Target, an HTH crp-type domain-containing protein from Chloroflexota: MSTTPGWTFITNHGLVLSYIFHNTKSTAREIANYVGVTERTTHKIISDLESAGYIERRKRGRRNIYRVDPTLPLRHHTKQDILVEEVLEALTTKTIDVVRAATEQQLA

Starting antibody Fv: VH: QVQLVQSGAEVKKPGASVKVSCKAFGYTFTDYYIHWVRQAPGQGLEWVGWINPKDGDTNYAQKFQGRVTMTRDTSISTAYMELSRLRSDDTAVYYCARQLRLFIEDIIWGQGTMVTVSS VL: DIQMTQSPSSVSASVGDRVTIACRASESIYDSLNWYQQRPGKAPQLLIYAADILQSGVPSRFSGSGSGTDFTLTINSLQPEDFATYYCQQDYIRTWTFGGGTKLEIK

Predicted starting complex, target first:
């Protein structure tokens, strides 16, 4: 049985970055479950983000504490005039956004 | 042992400049930002700015733009803050403190330097 | 320019009391909010960082809560050594802003 070919508007790196920005005290398992990848893939993504300077981490017990630098530009060469903060604000799912989307669908 | 040791108290007249030093011990000086914070007698804490000792980059609070200059000498692990055109309301204790990039929990404060500006 | 509004400016309390101190940011700082204790003539000492993490060696009677713009420091069962001045401080993007301070005095 084939699975539907998967793609997302936001890469797994973007999803991890967004998650840890809003959930700075997370385990690798929590991040992996949110993104829908393995813990091994999660560790690789975190390492990539850290080596590029987008995040820093500290271990506290079984959790990490993350800090994201929201003032850095996006990585893609066509989007380097856009800050990480701008994308992270757009990716924040709020109760208001969910309610608004449901209300608009109901009215349509 | 990790510590920041600051230069001694200064007494200055209005219009002069003061340069306070902050010498780092027991850690890699270039790994940590150095912040400067002041506190007037009986008043709260006020951020002045930071310097990154690795490259000398600085960021000053808007209130101090044009009057403060932060420098460092990595060969002696020392940061400096110079405040010019002093006035009586610059009388304060000036602290240096370190920050490891985006994390604060490794903060160490210097002992403070009293700067008195009086006619 | 992120502004930090701290209240109250002073509190009179007795040993054993519970005290809360509030801090409000002018815009979201997420959890980049720290709490300091300062005794007269001394540099500030970090109590809590990242809104709710106790610094090593800080008694468990201190706690922090909040995120976004509204934050609280709570001291349960005040001890004689807790009478000092308390500051909140944001460090969201390495720029710092301190609250105005809360002087906690013995009643």
């Amino acid at each position: 049985m084939s699975t539907t070919p998967g793609w997302t508007f936001i890469t797994n790196h973007g999803l991890v970055l967004s998650y840890i920005f809003h959930n700075t005290k997370s385990t690798a398992r929590e991040i992996a479950n949110y993104v829908g990848v393995t813990e091994r893939t999660t560790h690789k993504i975190i390492s990539d983000l850290e080596s590029a300077g987008y995040i820093e981490r500290r271990k506290r017990g079984r959790r990490n504490i993350y800090r994201v630098d929201p003032t850095l530009p996006l990585r893609h060469h066509t989007k380097q005039d856009i800050l990480v903060e701008e994308v992270l604000e757009a990716l924040t799912t709020k109760t208001i956004d969910v309610v608004r989307a449901a209300t608009e669908q109901q009215l349509a | 042992q990790v510590q920041l040791v600051q230069s001694g108290a200064e007494v200055k007249k209005p219009g002069a400049s003061v340069k306070v030093s902050c010498k780092a011990f027991g850690y890699t000086f270039t790994d940590y930002y150095i912040h400067w914070v002041r506190q007037a007698p009986g008043q709260g804490l006020e951020w002045v700015g930071w310097i990154n000792p690795k490259d000398g980059d600085t960021n000053y609070a808007q209130k101090f733009q044009g009057r403060v200059t932060m420098t460092r000498d990595t060969s002696i692990s020392t940061a400096y803050m110079e405040l010019s055109r002093l006035r009586s309301d610059d009388t304060a204790v000036y602290y240096c403190a370190r920050q490891l990039r985006l994390f604060i929990e490794d903060i160490i404060w210097g002992q403070g330097t009293m700067v008195t500006v009086s006619s | 320019d992120i502004q930090m509004t701290q209240s109250p400016s002073s509190v009179s309390a007795s040993v054993g009391d519970r005290v809360t101190i509030a801090c409000r940011a002018s815009e979201s700082i997420y959890d980049s909010l720290n709490w300091y204790q300062q005794r007269p003539g001394k540099a500030p000492q970090l109590l809590i960082y990242a809104a709710d993490i106790l610094q090593s060696g800080v008694p468990s009677r201190f706690s922090g809560s909040g995120s976004g713009t509204d934050f609280t420091l709570t001291i349960n069962s005040l001890q004689p050594e807790d009478f000092a001045t308390y500051y909140c401080q944001q460090d969201y993007i390495r720029t710092w802003t301190f609250g105005g301070g809360t002087k906690l005095e013995i009643k």

The site centred on the target strands carrying Glu56 to Arg60 and Ile65 to Val68, where the heavy-chain CDR-H3 loop lay. The light-chain loops reached target Phe21, Thr24 and Lys25 and the loop around target Pro70. Residues are numbered sequentially along each chain, not by an antibody scheme. Every structure and every effect on binding described here came from a model's predictions, and none was measured.

Step 1 combined heavy-chain p.Phe103Ile in CDR-H3 with light-chain p.Tyr92Thr in CDR-L3. The phenylalanine had covered target Glu56 to Arg58 and Ile65 to Arg67, and the tyrosine had rested on target Phe21. The model rated the variant more likely to bind, and it became the running best. The isoleucine covered less surface but made a backbone hydrogen bond to target Glu56, while the threonine only grazed target Pro70. A smaller side chain may have let CDR-H3 settle against the strand, although neither replacement was tested alone.

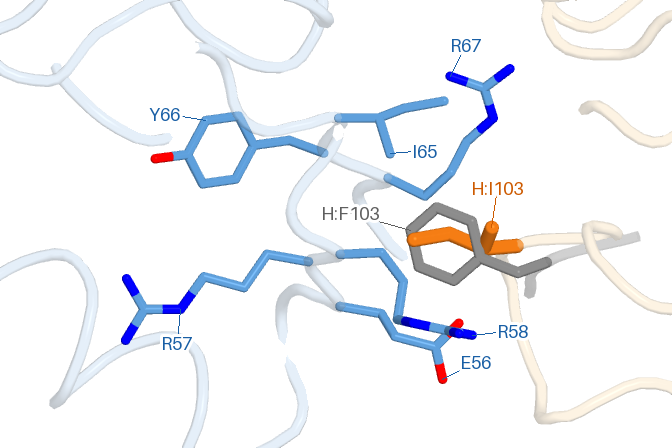
Heavy-chain p.Phe103Ile, with the old side chain in gray, the new one in orange, and target Glu56 to Arg58 and Ile65 to Arg67 in blue. The close-ups each come from a single predicted structure, whose polar contacts are dashed; a bond that most other predictions lack is treated as absent in the text.

Step 2 paired heavy-chain p.Leu102Phe with light-chain p.Thr92Leu. The CDR-H3 leucine had nestled among target Glu56, Arg67, Val68 and Asp69, with a backbone hydrogen bond to Glu56, and the threonine had brushed target Pro70. Binding became far less likely, by the model. The antibody could not be placed reliably, so crowding by the larger ring remained only a possible explanation.

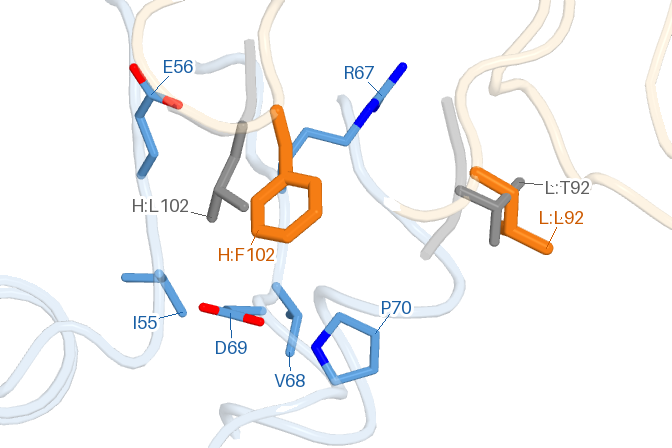
Heavy-chain p.Leu102Phe and light-chain p.Thr92Leu beside target Glu56 and Arg67 to Pro70.

Step 3 made heavy-chain p.Arg101Phe and p.Leu102Thr. In the running best, the arginine hydrogen-bonded to the backbone of target Gly53 and formed a salt bridge with target Asp69, while the leucine lay against target Glu56 and Arg67 to Asp69. This variant was predicted to be much less likely to bind. No trustworthy arrangement emerged, but removing a charge and shortening a hydrophobic side chain could each have loosened the loop.

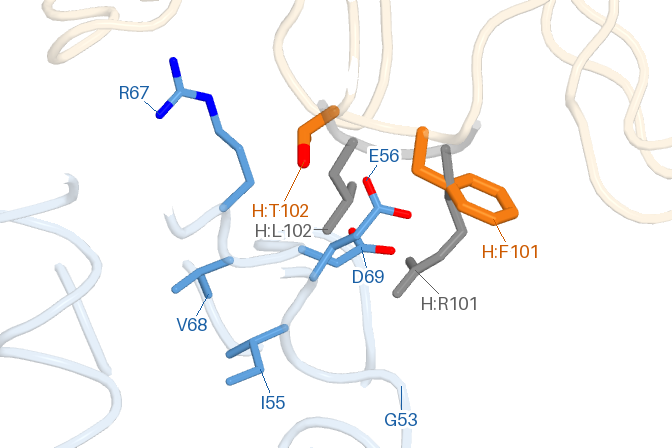
Heavy-chain p.Arg101Phe and p.Leu102Thr, overlaid on the earlier design's pose, with target Gly53, Glu56, Arg67 and Asp69.

Step 4 introduced heavy-chain p.Leu102Asn, at the same position against the strands, and light-chain p.Tyr49His. The framework tyrosine had hydrogen-bonded to target Arg60 and leaned on target Ile65. The model found binding far less likely and gave no dependable contacts. Asparagine is close to leucine in size but polar, so lost hydrophobic packing was plausible, though the histidine may also have contributed.

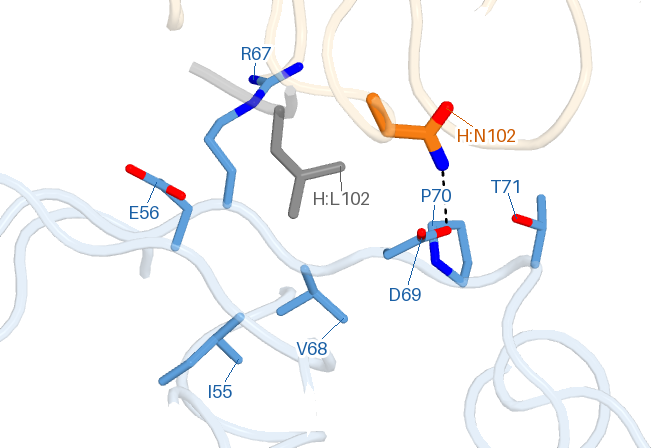
Heavy-chain p.Leu102Asn among target Ile55, Glu56 and Arg67 to Thr71.

Step 5 was a single replacement in CDR-L3, light-chain p.Ile93Lys. The isoleucine had made only glancing contact with target Pro70, Thr71 and Glu85. The variant was more likely to bind, by the model, and was carried forward. The lysine formed a salt bridge with target Glu85, and light-chain Ile53 and Leu54 gained contacts with target Arg60. A long, positive side chain probably suited an acidic neighbour that isoleucine could not pair with.

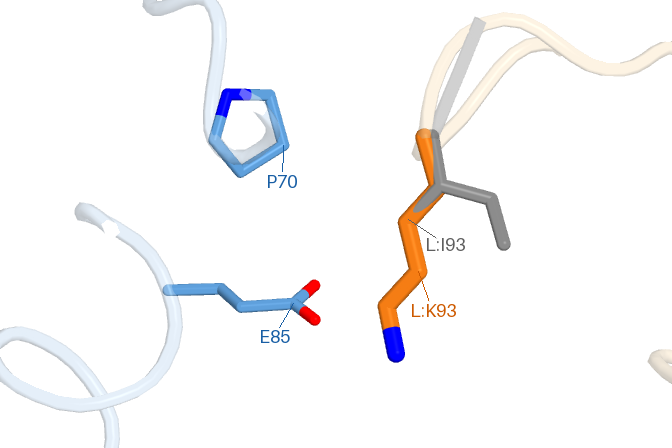
Light-chain p.Ile93Lys with target Pro70 and Glu85.

Step 6 joined heavy-chain p.Leu102Pro to light-chain p.Lys93Arg. The leucine had kept its packing and its backbone bond to target Glu56, and the lysine had paired with target Glu85. The predicted likelihood of binding fell sharply, and the geometry of the complex was uncertain. Arginine preserves the charge, whereas proline constrains the backbone and removes its amide hydrogen, making proline the likelier cause.

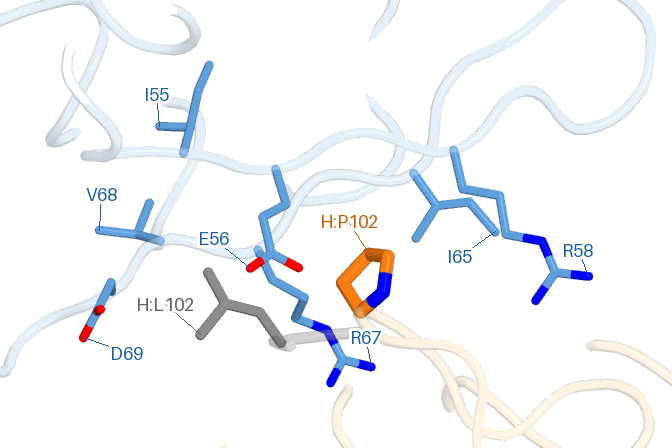
Heavy-chain p.Leu102Pro near target Glu56, Arg58 and Arg67 to Asp69.

Step 7 tested heavy-chain p.Arg101His with light-chain p.Tyr49Val. The arginine had held target Gly53 and Asp69, and the tyrosine had touched target Ile65. The model judged the pair far less likely to bind. The histidine lay against target Glu56 and hydrogen-bonded to target Arg58, while the valine found no lasting partner. Heavy-chain Ile103 also lost its backbone bond to target Glu56, suggesting that CDR-H3 was less well seated.

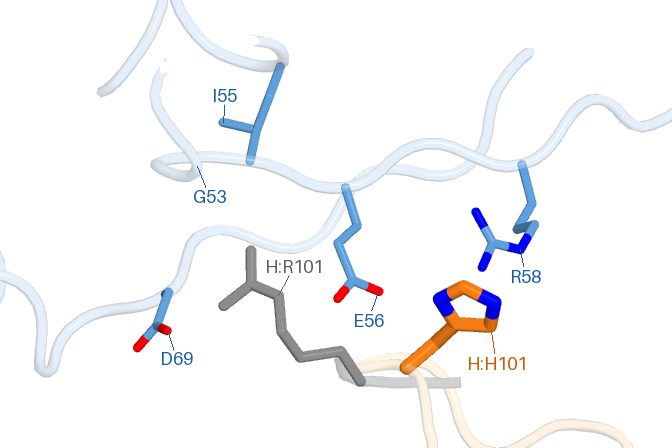
Heavy-chain p.Arg101His with target Gly53, Glu56, Arg58 and Asp69.

Step 8 made heavy-chain p.Ile107Leu in CDR-H3 and light-chain p.Ser32Asn in CDR-L1. The isoleucine had no persistent contact, and the serine had just reached target Arg67. By the model, binding was about as likely as before, and the running best was kept. The leucine likewise stayed off the target, while the asparagine packed against and hydrogen-bonded to target Arg67. Loss of the bond between light-chain Leu54 and target Arg60 may have offset that gain.

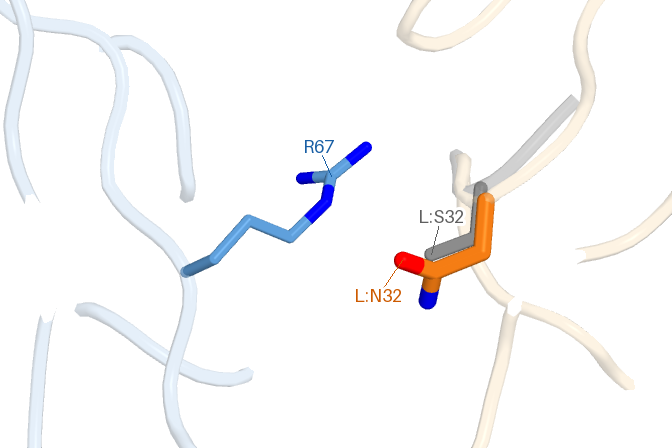
Light-chain p.Ser32Asn beside target Arg67.

Step 9 combined light-chain p.Tyr49Thr and p.Asp52Leu. The tyrosine had rested on target Ile65, and the CDR-L2 aspartate had formed a salt bridge with target Lys25. The variant came out less likely to bind in the model. Neither new residue engaged the target consistently, presumably because threonine lacked the reach and leucine the charge.

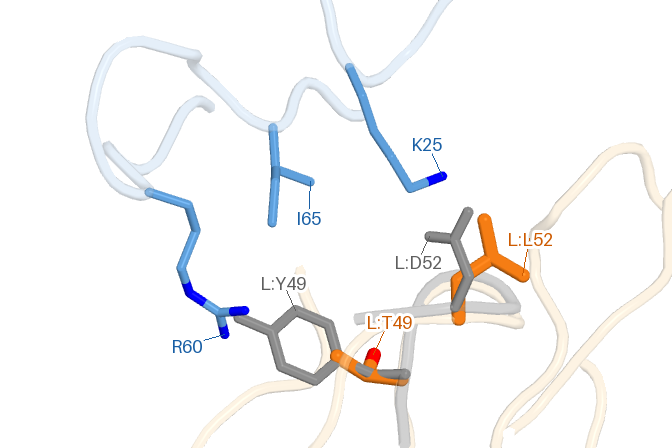
Light-chain p.Tyr49Thr and p.Asp52Leu with target Lys25, Arg60 and Ile65.

Step 10 paired heavy-chain p.Leu102Tyr with light-chain p.Tyr30Phe. The leucine had contacted target Glu56 and Arg67 to Asp69, and the CDR-L1 tyrosine had lain on target Phe21. Binding was predicted to be far less likely. The new tyrosine kept the backbone bond and hydrogen-bonded to target Asp69, but no longer packed against target Glu56 or Val68. The phenylalanine still met target Phe21 and also reached His22, so a poor fit of the CDR-H3 ring seemed the better explanation.

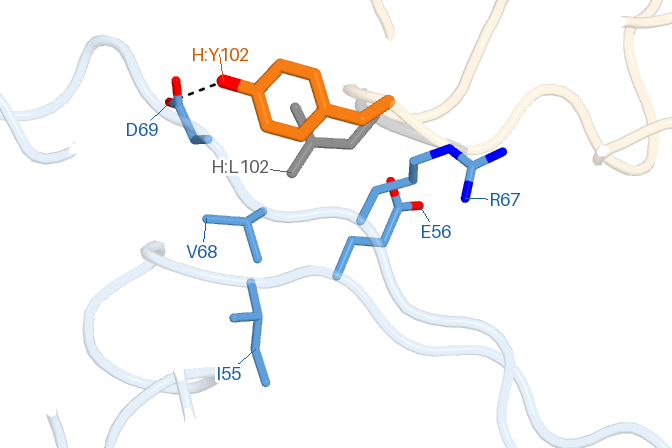
Heavy-chain p.Leu102Tyr among target Ile55, Glu56 and Arg67 to Asp69.

Step 11 made heavy-chain p.Leu100Ile and p.Ile103Phe, the latter restoring the starting residue. The leucine had touched target Glu56, and the isoleucine had covered target Glu56 to Arg58 and Arg67. The model considered this variant less likely to bind. Heavy-chain Ile100 had no stable contact, and the phenylalanine spread further but lacked the backbone bond to target Glu56. Heavy-chain Arg101 also lost target Gly53 and Asp69 and approached the like-charged target Arg58. As in step 1, the seating of the loop appeared to matter more than the area covered.

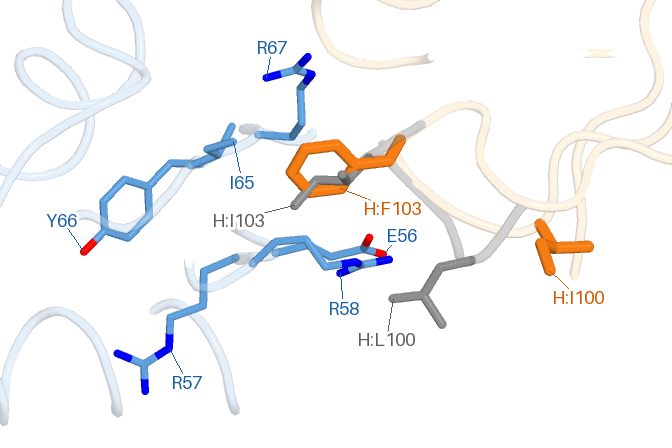
Heavy-chain p.Leu100Ile and p.Ile103Phe with target Glu56 to Arg58 and Ile65 to Arg67.

Step 12 introduced light-chain p.Ser32Tyr and p.Thr92Tyr, the second another return to the starting residue. The serine had skimmed target Arg67, and the threonine by then had no regular contact. Binding became more likely, by the model, and this variant took over as the running best. Both rings packed against target Phe21. Light-chain Tyr32 also lay along target Arg67 and hydrogen-bonded to the backbone of target Val68, while light-chain Tyr92 met target Pro70. The rings probably filled space left by the small residues, outweighing the loss of the salt bridge from light-chain Asp31 to target Lys25.

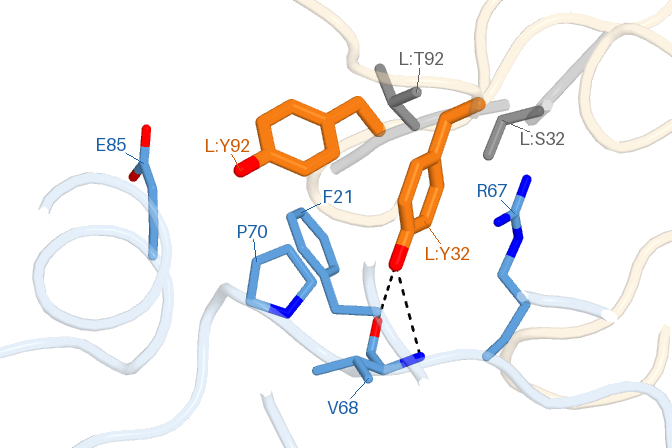
Light-chain p.Ser32Tyr and p.Thr92Tyr with target Phe21, Arg67, Val68 and Pro70.

Step 13 tested light-chain p.Tyr30Val and p.Asp91Lys. The tyrosine had leaned on target Phe21, and the CDR-L3 aspartate had lightly touched target Arg67. The modelled chance of binding dropped steeply. The valine contacted target Phe21 and His22, the lysine had no steady partner, and the antibody shifted, costing CDR-H3 contacts with target Gly53, Glu56 and Arg58. Repulsion between the lysine and target Arg67 may have contributed, as may the missing ring.

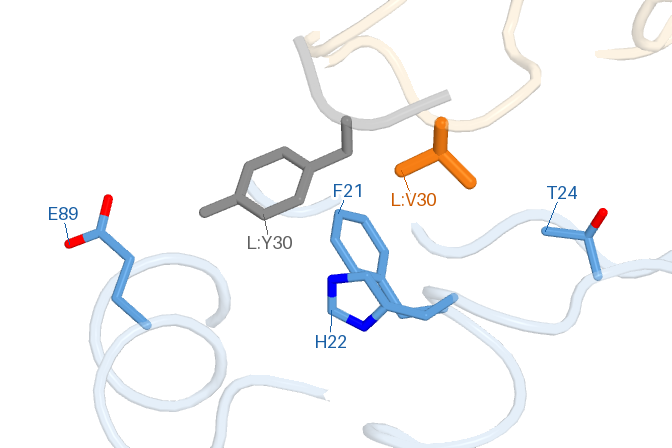
Light-chain p.Tyr30Val near target Phe21, His22, Thr24 and Glu89.

Step 14 combined light-chain p.Tyr32Asn and p.Lys93Tyr. The old tyrosine had spanned target Phe21, Arg67 and Val68, and the lysine had touched target Thr71 while pairing with Glu85. The model made this variant much less likely to bind. The asparagine hydrogen-bonded to target Arg67, and the new tyrosine kept the lysine's packing and hydrogen-bonded to target Glu85. These bonds apparently could not substitute for the lost aromatic packing and salt bridge.

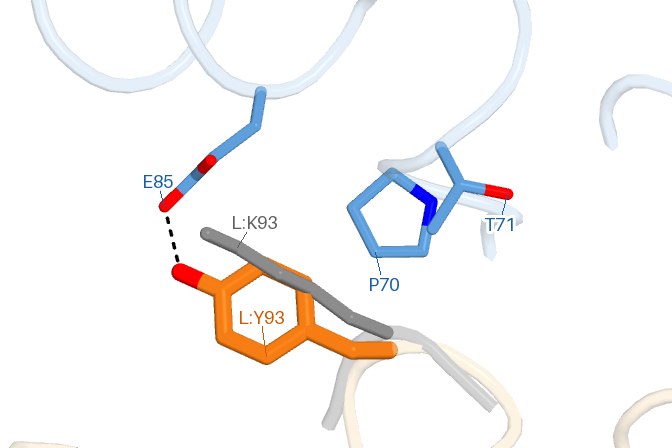
Light-chain p.Lys93Tyr with target Pro70, Thr71 and Glu85.

Step 15 made only light-chain p.Ala50Asp, in CDR-L2, where the alanine had grazed target Thr24 and Arg67. The variant was less likely to bind, according to the model. The aspartate nevertheless gained a salt bridge with target Arg67 and a backbone hydrogen bond to target Lys25. Heavy-chain Arg101 traded its backbone bond to target Glu56 for a salt bridge, but the contacts did not clearly explain the result.

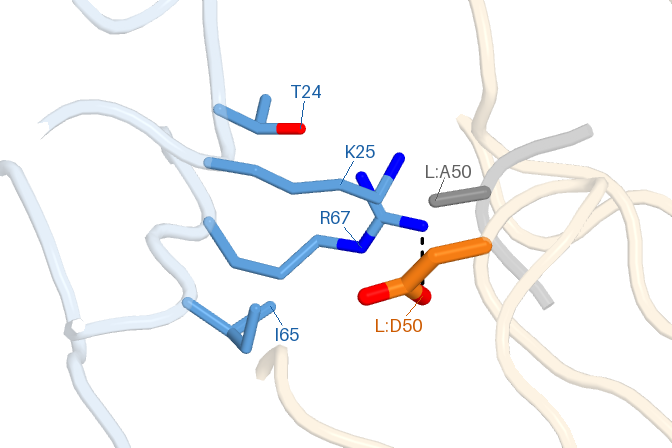
Light-chain p.Ala50Asp among target Thr24, Lys25, Ile65 and Arg67.

Step 16 tested light-chain p.Tyr32Ala alone, replacing the side chain that met target Phe21, Arg67 and Val68. Predicted binding became less likely. The alanine scarcely reached target Arg67, and renewed light-chain contacts with target Lys25 and Ile65 did not compensate. This indicated that the tyrosine contributed in its own right, probably by linking the target's helix and strand.

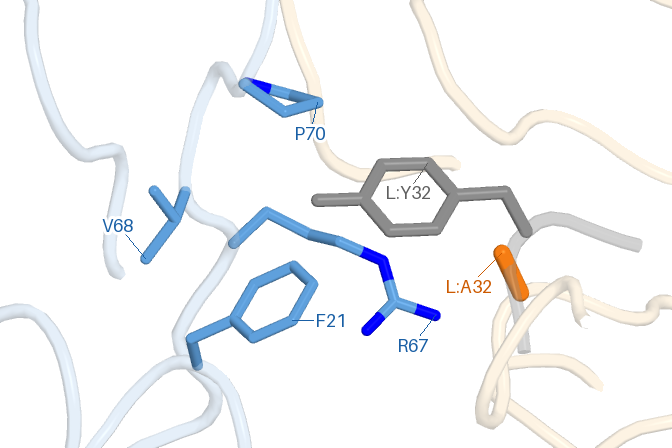
Light-chain p.Tyr32Ala with target Phe21, Arg67, Val68 and Pro70.

Step 17 paired heavy-chain p.Arg101Lys with light-chain p.Asp31Pro. The arginine had engaged target Gly53, Glu56 and Asp69. The CDR-L1 aspartate had hydrogen-bonded to target Thr24 and held target Arg67 through a salt bridge and a backbone bond. The model rated the variant less likely to bind. The lysine retained target Glu56 and Asp69 but missed Gly53, and the proline merely brushed target Phe21 and Thr24. Light-chain Tyr32 also lost its bond to target Val68. Missing polar contacts on either chain could have been responsible.

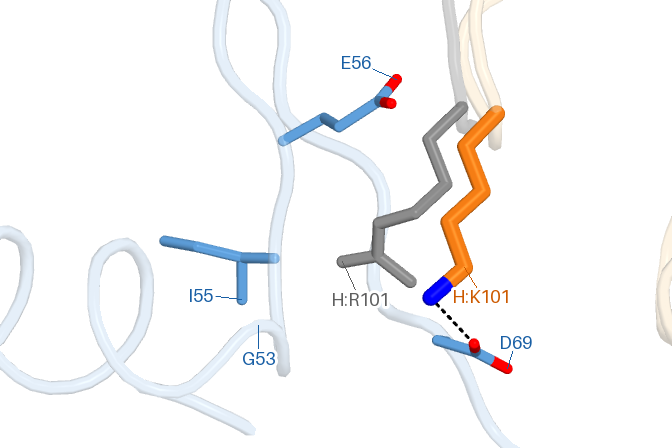
Heavy-chain p.Arg101Lys near target Gly53, Ile55, Glu56 and Asp69.

Step 18 made light-chain p.Lys93Ser, replacing the lysine that lay against target Thr71 and formed a salt bridge with Glu85. Binding was far less likely, by the model. The serine made no sustained contact, heavy-chain Leu100 lost its packing, and light-chain Tyr32 lost its bond to target Val68. Together with step 5, this suggested that the charge pair helped hold the wider interface in place.

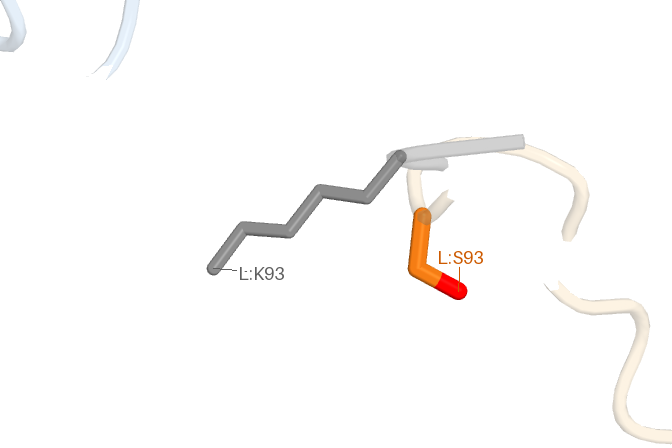
Light-chain p.Lys93Ser, with the old binder overlaid on the new pose and no target residue near enough to be drawn.

The best design overall came from step 12, and the model rated it far more likely to bind than the start. It carried heavy-chain p.Phe103Ile and light-chain p.Ser32Tyr and p.Ile93Lys, with light-chain position 92 back at tyrosine.

Final sequences: VH: QVQLVQSGAEVKKPGASVKVSCKAFGYTFTDYYIHWVRQAPGQGLEWVGWINPKDGDTNYAQKFQGRVTMTRDTSISTAYMELSRLRSDDTAVYYCARQLRLIIEDIIWGQGTMVTVSS VL: DIQMTQSPSSVSASVGDRVTIACRASESIYDYLNWYQQRPGKAPQLLIYAADILQSGVPSRFSGSGSGTDFTLTINSLQPEDFATYYCQQDYKRTWTFGGGTKLEIK

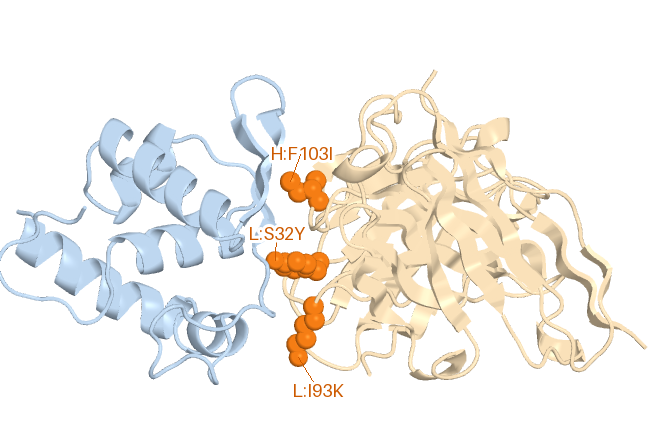
The whole final complex, with the target in pale blue, the binder in pale orange and the side chains that differ from the start as orange spheres.

The predictions favored a CDR-H3 held against the target strand by backbone hydrogen bonds to target Glu56. That went with medium-sized aliphatic side chains at heavy-chain Leu102 and Ile103, and with heavy-chain Arg101 reaching target Gly53 and Asp69. Every variant with an aromatic, polar or proline residue at heavy-chain position 102 was predicted to be far less likely to bind, though each carried a second replacement.

On the light chain, single replacements gave the clearest support to a positive lysine at position 93, facing target Glu85, and a tyrosine at position 32, spanning target Phe21, Arg67 and Val68. Paired replacements were consistent with keeping light-chain Tyr30 and Tyr92 around target Phe21, light-chain Tyr49 near target Arg60 and Ile65, and light-chain Asp31, Asp52 and Asp91 near the basic target residues Lys25 and Arg67. The predictions argued against shrinking light-chain positions 32 and 93, and against adding polar contacts at the expense of the CDR-H3 fit: even a new salt bridge from light-chain position 50 left modelled binding less likely.